Nanobody variants against a fluoroacetyl-CoA-specific thioesterase-like protein

The target was the fluoroacetyl-CoA-specific thioesterase-like domain-containing protein from Eubacteriales.

Target sequence: MENKTASKTIRVEEEQLACAMGSGSLFVLATPAVAALMEGAAAQLAQELLSSDELTTVGTQISIEHTSPTPLGAEVTAVARLVKTDGRFFYFDVSASDKKGEIAKGTHTRVSVKAVKFQDKADSKFDEV

Starting nanobody, numbered sequentially rather than by an antibody scheme: EVQLVESGGGLVQPGGSLTLSCAASGSLAGFDYVAWYRQAPGKKRELVAGITKEGVLYYMDSVKGRFTISRDNAKNSVYLQMNSLRAEDTAVYYCAAVYVDDDFDNTRYWGQGTLVTVSS

Structure prediction before any mutation:
Amino acid sequence: MENKTASKTIRVEEEQLACAMGSGSLFVLATPAVAALMEGAAAQLAQELLSSDELTTVGTQISIEHTSPTPLGAEVTAVARLVKTDGRFFYFDVSASDKKGEIAKGTHTRVSVKAVKFQDKADSKFDEV
Amino acid sequence: EVQLVESGGGLVQPGGSLTLSCAASGSLAGFDYVAWYRQAPGKKRELVAGITKEGVLYYMDSVKGRFTISRDNAKNSVYLQMNSLRAEDTAVYYCAAVYVDDDFDNTRYWGQGTLVTVSS
């Protein structure tokens, strides 16, 4: 398949620092922010593979190792690669890099859903019958 | 809730020094970090220097070696020592205290700002 990868690039902003997100005490790119960027790349790729604009995907699992710090203002690129599909499920390898190399790697799973129906189900979750 | 008041701004010649002060109405010890920002006309507000409650320091690249952030917990105050000032340092400087609550929402308390002008 010609579109087996997708990427997303950000410049690290203050709101993505560990101390600003409450995930740590340092002025470095937070691990959850890296995970969000990696998920974003995978969501973009999954959306490109869907054949209907009524569909989208939602994440069900992400697991990463974040092994190198990145400072405020640096560029970070995440790449998602489709490993396989199984029915409505999409399985990805995900990675992220800054200009000095890889800073994180992991796996991610998404499932296709009907966007409006899924949103309606979420909105009504706590309604009483 | 905390109120912050900046002081120490003014007109200074290139190469000069200023000390900015940020006085808090209460304890800063519970905040995740306190920081100085600056905004020049027509420009985005940018983070200049910061200090976390654990004492971890941050400086933007253009001020490293020239600016020093410090805090005095007994006086509920944060300082920015600015040395070797340049025309590009001209801006309104703001102090902020940043708190991340149990829901991981970021809340910022801002001062009103103090003007620093570097001009001959």
């Amino acid at each position: 398949m010609e579109n087996k990868t997708a990427s997303k690039t950000i410049r690290v902003e203050e709101e993505q620092l560990a101390c600003a997100m409450g995930s740590g005490s340092l002025f470095v790119l937070a691990t959850p922010a890296v995970a969000a960027l990696m998920e974003g790349a995978a969501a973009q790729l999954a959306q490109e593979l869907l054949s209907s604009d009524e569909l989208t995907t939602v994440g069900t699992q992400i697991s990463i190792e974040h092994t190198s710090p990145t400072p405020l203002g640096a560029e970070v690129t995440a790449v998602a690669r489709l490993v396989k599909t199984d029915g409505r499920f999409f399985y990805f390898d995900v990675s992220a890099s800054d200009k000095k190399g890889e800073i994180a790697k992991g796996t991610h799973t998404r499932v296709s859903v009907k966007a409006v129906k899924f949103q309606d189900k979420a909105d009504s979750k706590f309604d009483e019958v | 809730e905390v109120q912050l008041v900046e002081s120490g701004g003014g007109l200074v010649q290139p190469g000069g020094s200023l000390t900015l002060s940020c006085a808090a109405s209460g304890s800063l010890a519970g905040f995740d970090y306190v920081a100085w920002y600056r905004q020049a006309p027509g420009k985005k507000r940018e983070l200049v220097a910061g200090i976390t409650k654990e004492g971890v320091l941050y400086y933007m690249d253009s001020v490293k070696g020239r600016f020093t952030i410090s805090r005095d917990n007994a006086k509920n105050s944060v300082y920015l020592q600015m040395n070797s000032l340049r025309a590009e340092d001209t801006a309104v400087y703001y102090c902020a205290a940043v708190y991340v609550d149990d829901d991981f929402d970021n809340t910022r308390y801002w001062g009103q700002g103090t003007l620093v002008t570097v001009s001959s």

All structures and changes in binding were predicted by computer, and none was measured experimentally.

The first design changed D to N at position 32, in the nanobody's CDR1, and the modelled interface improved. D32 had only grazed target C19, while N32 lay lightly against both C19 and G22. Elsewhere, binder V100 lost its contact with target A20. Asparagine is close to aspartate in shape but carries no charge, which may have suited these uncharged neighbours. This became the working design.

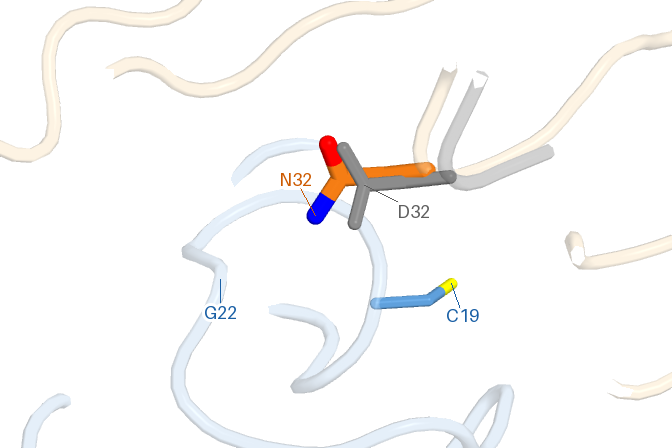
D to N at binder position 32, with the old side chain in gray, the new one in orange, and target C19 and G22 in blue. Here and below, any dashes link polar atoms that lie close in one sampled model; only those that persist from model to model count as bonds in the text.

Design 2 changed N to R at position 106, in CDR3. Predicted affinity stayed about the same. N106 had made a hydrogen bond to the backbone of target A20, whereas the longer arginine rested against target E15 and A20 without that bond. The added contact may have offset the loss. The working design kept N106.

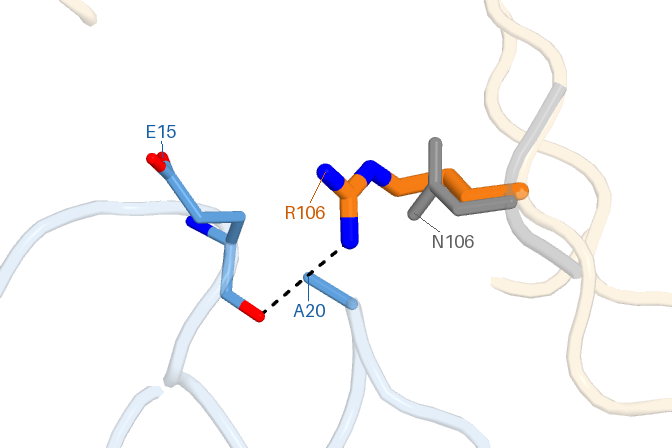
N to R at binder position 106, beside target E15 and A20.

Design 3 combined Y to R at position 58, in CDR2, with N to G at position 106. The pair was predicted to destabilize the complex severely. Binder Y58 had lain against target F27 and L72, and N106 had bonded to the target backbone at A20. The variant could not be placed reliably on the target, so its contacts were unknown. A charged arginine is a poor chemical match for two hydrophobic residues, and glycine has no side chain to offer a hydrogen bond, so either change could have contributed. Both were dropped.

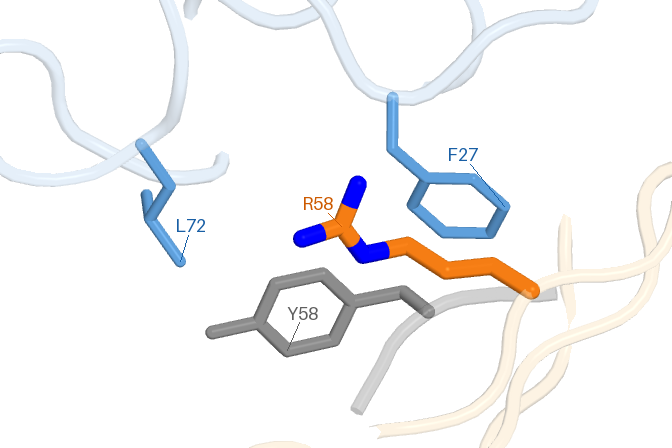
Y to R at binder position 58, with target F27 and L72.

In design 4, N to M at position 106 left the modelled interface about as good as before. Methionine gave up the hydrogen bond to the backbone of target A20 and only brushed that residue. This suggested that the bond contributed little, and made the loss of Y58 the likelier problem in the previous design. The methionine was not kept.

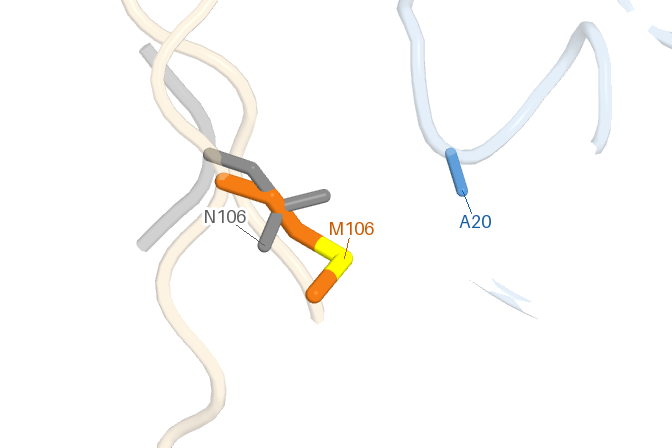
N to M at binder position 106, next to target A20.

Design 5 changed T to N at position 52, in CDR2, and R to K at position 108, in CDR3. Predicted affinity increased. T52 had sat against target C19 and F27, while N52 kept the F27 contact and formed a hydrogen bond to the backbone of target S25. Nearby, binder E54 went from simply touching S25 to hydrogen bonding with it. K108 preserved the salt bridge that R108 had made to target E14. The new bonds to the target loop offered a plausible explanation, although neither change was tested alone. Both entered the working design.

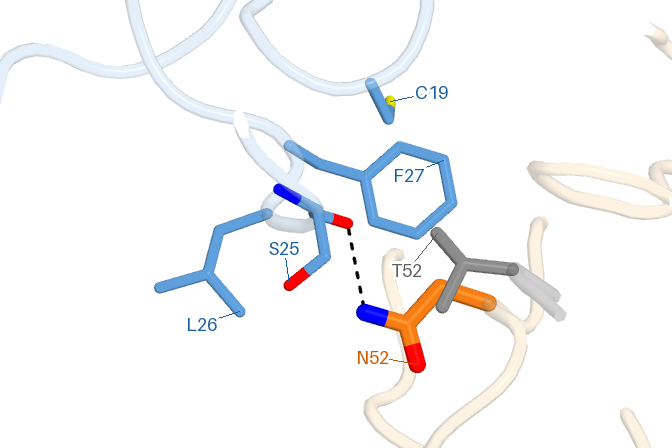
T to N at binder position 52, with target C19, S25, L26 and F27.

With Y to N at position 33, in CDR1, the modelled interface of design 6 deteriorated sharply. Y33 had hydrogen bonded to target E14 while fitting against target C19, A20 and F27. No dependable binding arrangement emerged for the variant. Asparagine can form hydrogen bonds, but it was probably too short and too polar to replace a residue that supplied both a broad ring and a far-reaching hydroxyl. Y33 stayed.

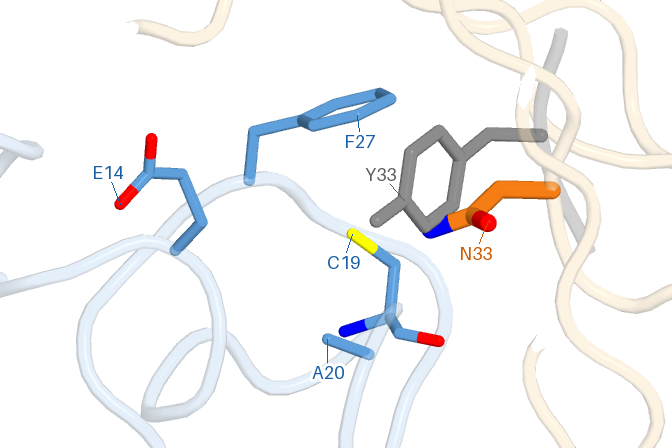
Y to N at binder position 33, among target E14, C19, A20 and F27.

Design 7 made two changes in CDR3, V to I at position 100 and N to R at position 106, and predicted affinity decreased. V100 had contacted target M21 and G22, but I100 retained only M21, and binder F104 also lost its contact with G22. R106 kept the hydrogen bond to the target backbone at A20 and reached target E15. Since R106 alone had been neutral in an earlier background, the larger isoleucine may have disturbed the fit around G22. Neither change was carried forward.

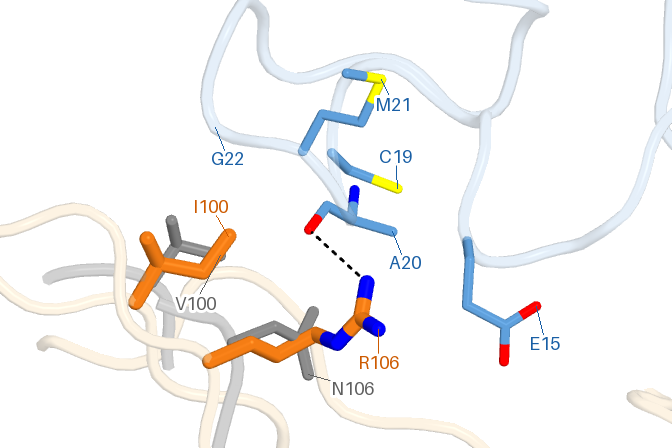
V to I at binder position 100 and N to R at position 106, with target E15, C19, A20, M21 and G22.

Design 8 changed G to S at position 50, in CDR2, which was predicted to destabilize the complex greatly. G50 had made only marginal contact with target F27, and the serine variant gave no trustworthy structure of the complex to inspect. Glycine may have left room for the surrounding aromatic rings, or allowed a backbone shape that serine disfavored. The working design retained it.

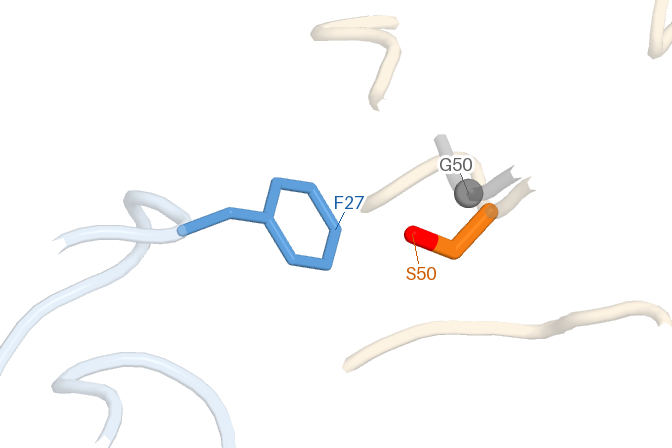
G to S at binder position 50, near target F27.

In design 9, D to G at position 103, in CDR3, was predicted to stabilize the complex. Neither residue made a consistent contact with the target, so the contacts did not explain the gain. Extra freedom in the loop or the removal of a negative charge could have helped indirectly. G103 joined the working design.

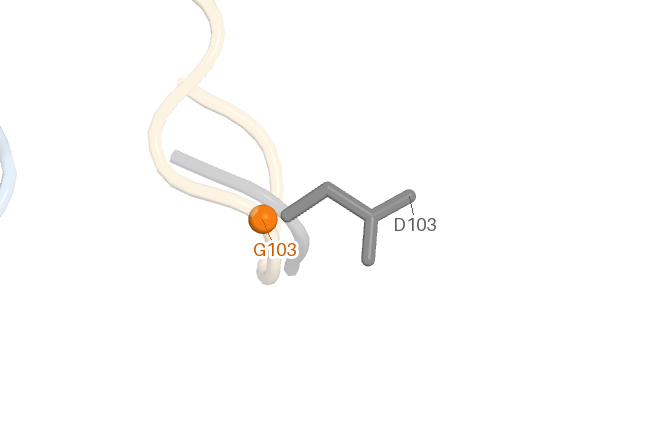
D to G at binder position 103, with no target residue close enough to be drawn.

Design 10 changed N to S at position 32, and predicted affinity was essentially unchanged. Serine replaced the light contacts of N32 with target C19 and G22 by a hydrogen bond to the C19 backbone. A new hydrogen bond need not bring a net gain, since both partners must give up interactions with water to form it. N32 remained in place.

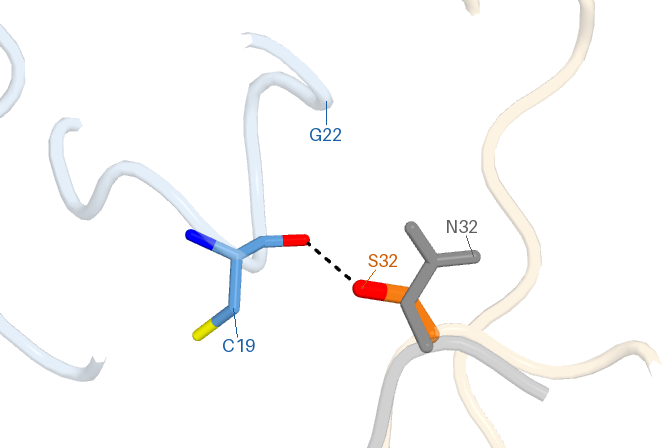
N to S at binder position 32, beside target C19 and G22.

Design 11 introduced G to F at position 50. The modelled interface deteriorated badly. Where glycine had just reached target F27, the position of the phenylalanine was uncertain, because the complex could not be modelled with confidence. Crowding by the large ring was plausible, although the similar result with serine suggested that bulk was not the whole explanation. The change was discarded.

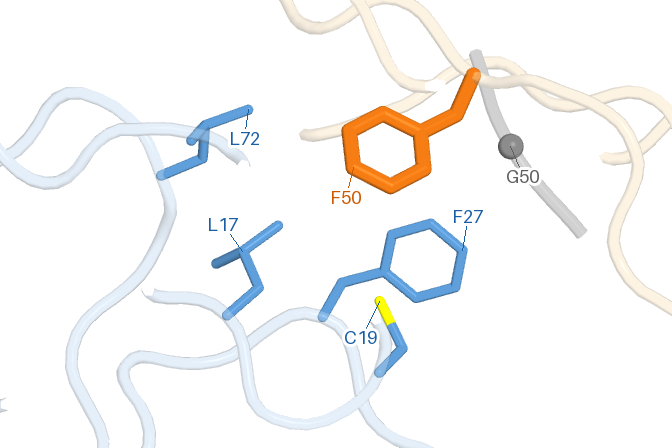
G to F at binder position 50, with target L17, C19, F27 and L72.

Design 12 paired Y to W at position 58 with V to L at position 100, and predicted affinity decreased steeply. W58 still lay against target F27 and L72, as the tyrosine had. V100 had contacted target G22 in the working design, whereas L100 met A20 and M21 instead. The loss of G22 echoed the isoleucine variant, but the larger tryptophan might also have fitted poorly despite keeping the same partners. The two effects could not be separated, and neither change was kept.

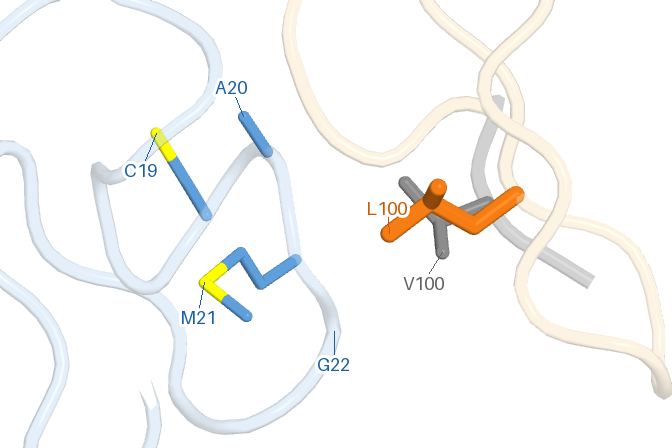
V to L at binder position 100, alongside target C19, A20, M21 and G22.

Design 13 changed D to E at position 102 and D to R at position 105, both in CDR3. The modelled interface improved. Neither position held a persistent contact with the target before or after, leaving no direct structural explanation. Together the changes made the loop less negative, which may have suited a target surface bearing E14 and E15, or they may have altered the loop's preferred shape. Both were taken into the working design.

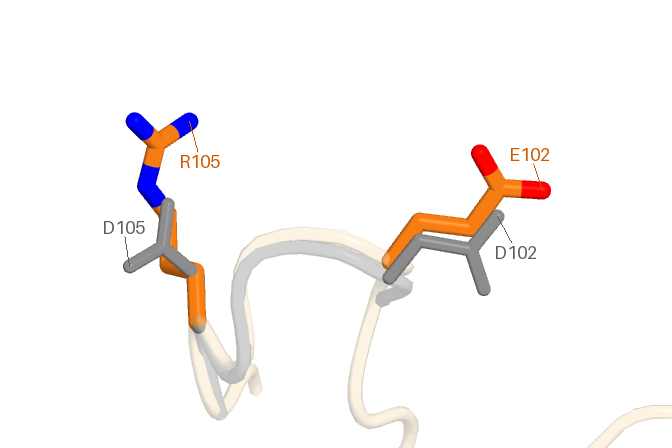
D to E at binder position 102 and D to R at position 105, with no target residue near enough to be shown.

In design 14, G to I at position 50 was predicted to destabilize the complex. Isoleucine made fuller contact with target F27 than glycine had, and binder V56 also gained contact with F27, but binder Y33 lost it. The new side chain appeared to rearrange the fit around that ring at the expense of Y33. The penalty was smaller than those seen with serine and phenylalanine, so it did not simply follow size, but glycine was preferred to all three and was retained.

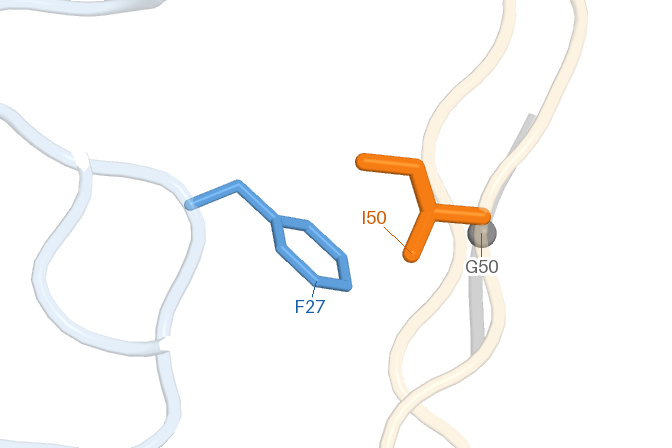
G to I at binder position 50, next to target F27.

Design 15 combined E to I at position 54, in CDR2, with K to R at position 108. Predicted affinity decreased. The isoleucine side chain could not reproduce the hydrogen bond from E54 to target S25 and only skimmed that residue, while R108 maintained the salt bridge to target E14. The lost bond was the more visible cause, although a preference for lysine at position 108 could not be excluded. Both changes were set aside.

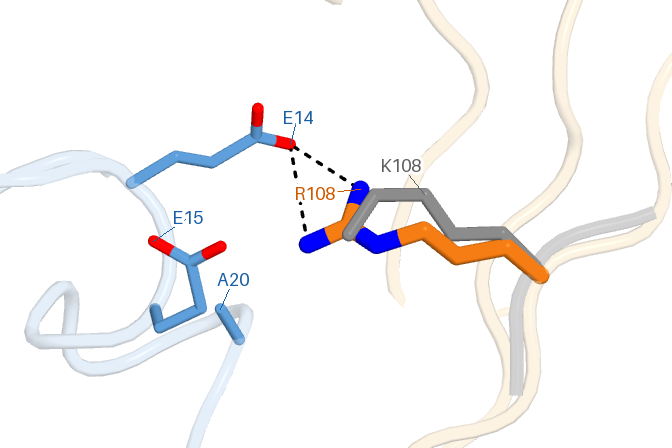
K to R at binder position 108, with target E14, E15 and A20.

The best design overall was design 13, which differed from the start by N32, N52, E102, G103, R105 and K108. Its interface was modelled with confidence, and its predicted affinity was far higher than that of the starting nanobody.

Final sequence: EVQLVESGGGLVQPGGSLTLSCAASGSLAGFNYVAWYRQAPGKKRELVAGINKEGVLYYMDSVKGRFTISRDNAKNSVYLQMNSLRAEDTAVYYCAAVYVDEGFRNTKYWGQGTLVTVSS

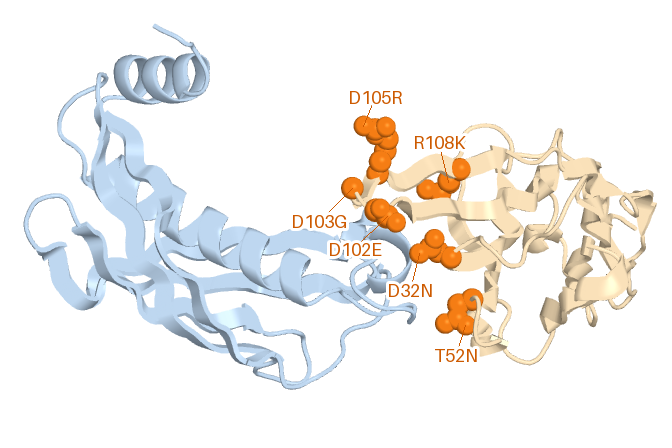
The whole final complex, with the target in pale blue, the binder in pale orange, and the side chains that differ from the start as orange spheres.

Taken together, the predictions favored a binder that met target E14 with polar partners and covered target F27 with aromatic rings. In the best design, binder Y33 and framework Y37 hydrogen bonded to E14, framework L47 rested against it, and K108 supplied the opposite charge. Y33 also covered target C19, A20 and F27, while binder Y58 spanned target F27 and L72. Along the target loop, the favored arrangement had hydrogen-bonding side chains, binder N52 and E54, facing S25, and hydrophobic ones nearby, with binder V56 on L26 and binder V100 and F104 on G22.

The predictions also favored a small, uncharged polar residue at binder position 32 and a less acidic CDR3, even at positions away from direct contact. Position 106 was permissive, accepting asparagine, arginine or methionine about equally. The clearest changes to avoid were adding a side chain at G50 and replacing the ring of Y33 with a short polar group. Replacing Y58, enlarging V100 and making E54 hydrophobic also appeared unfavorable, although each was tested only alongside another change.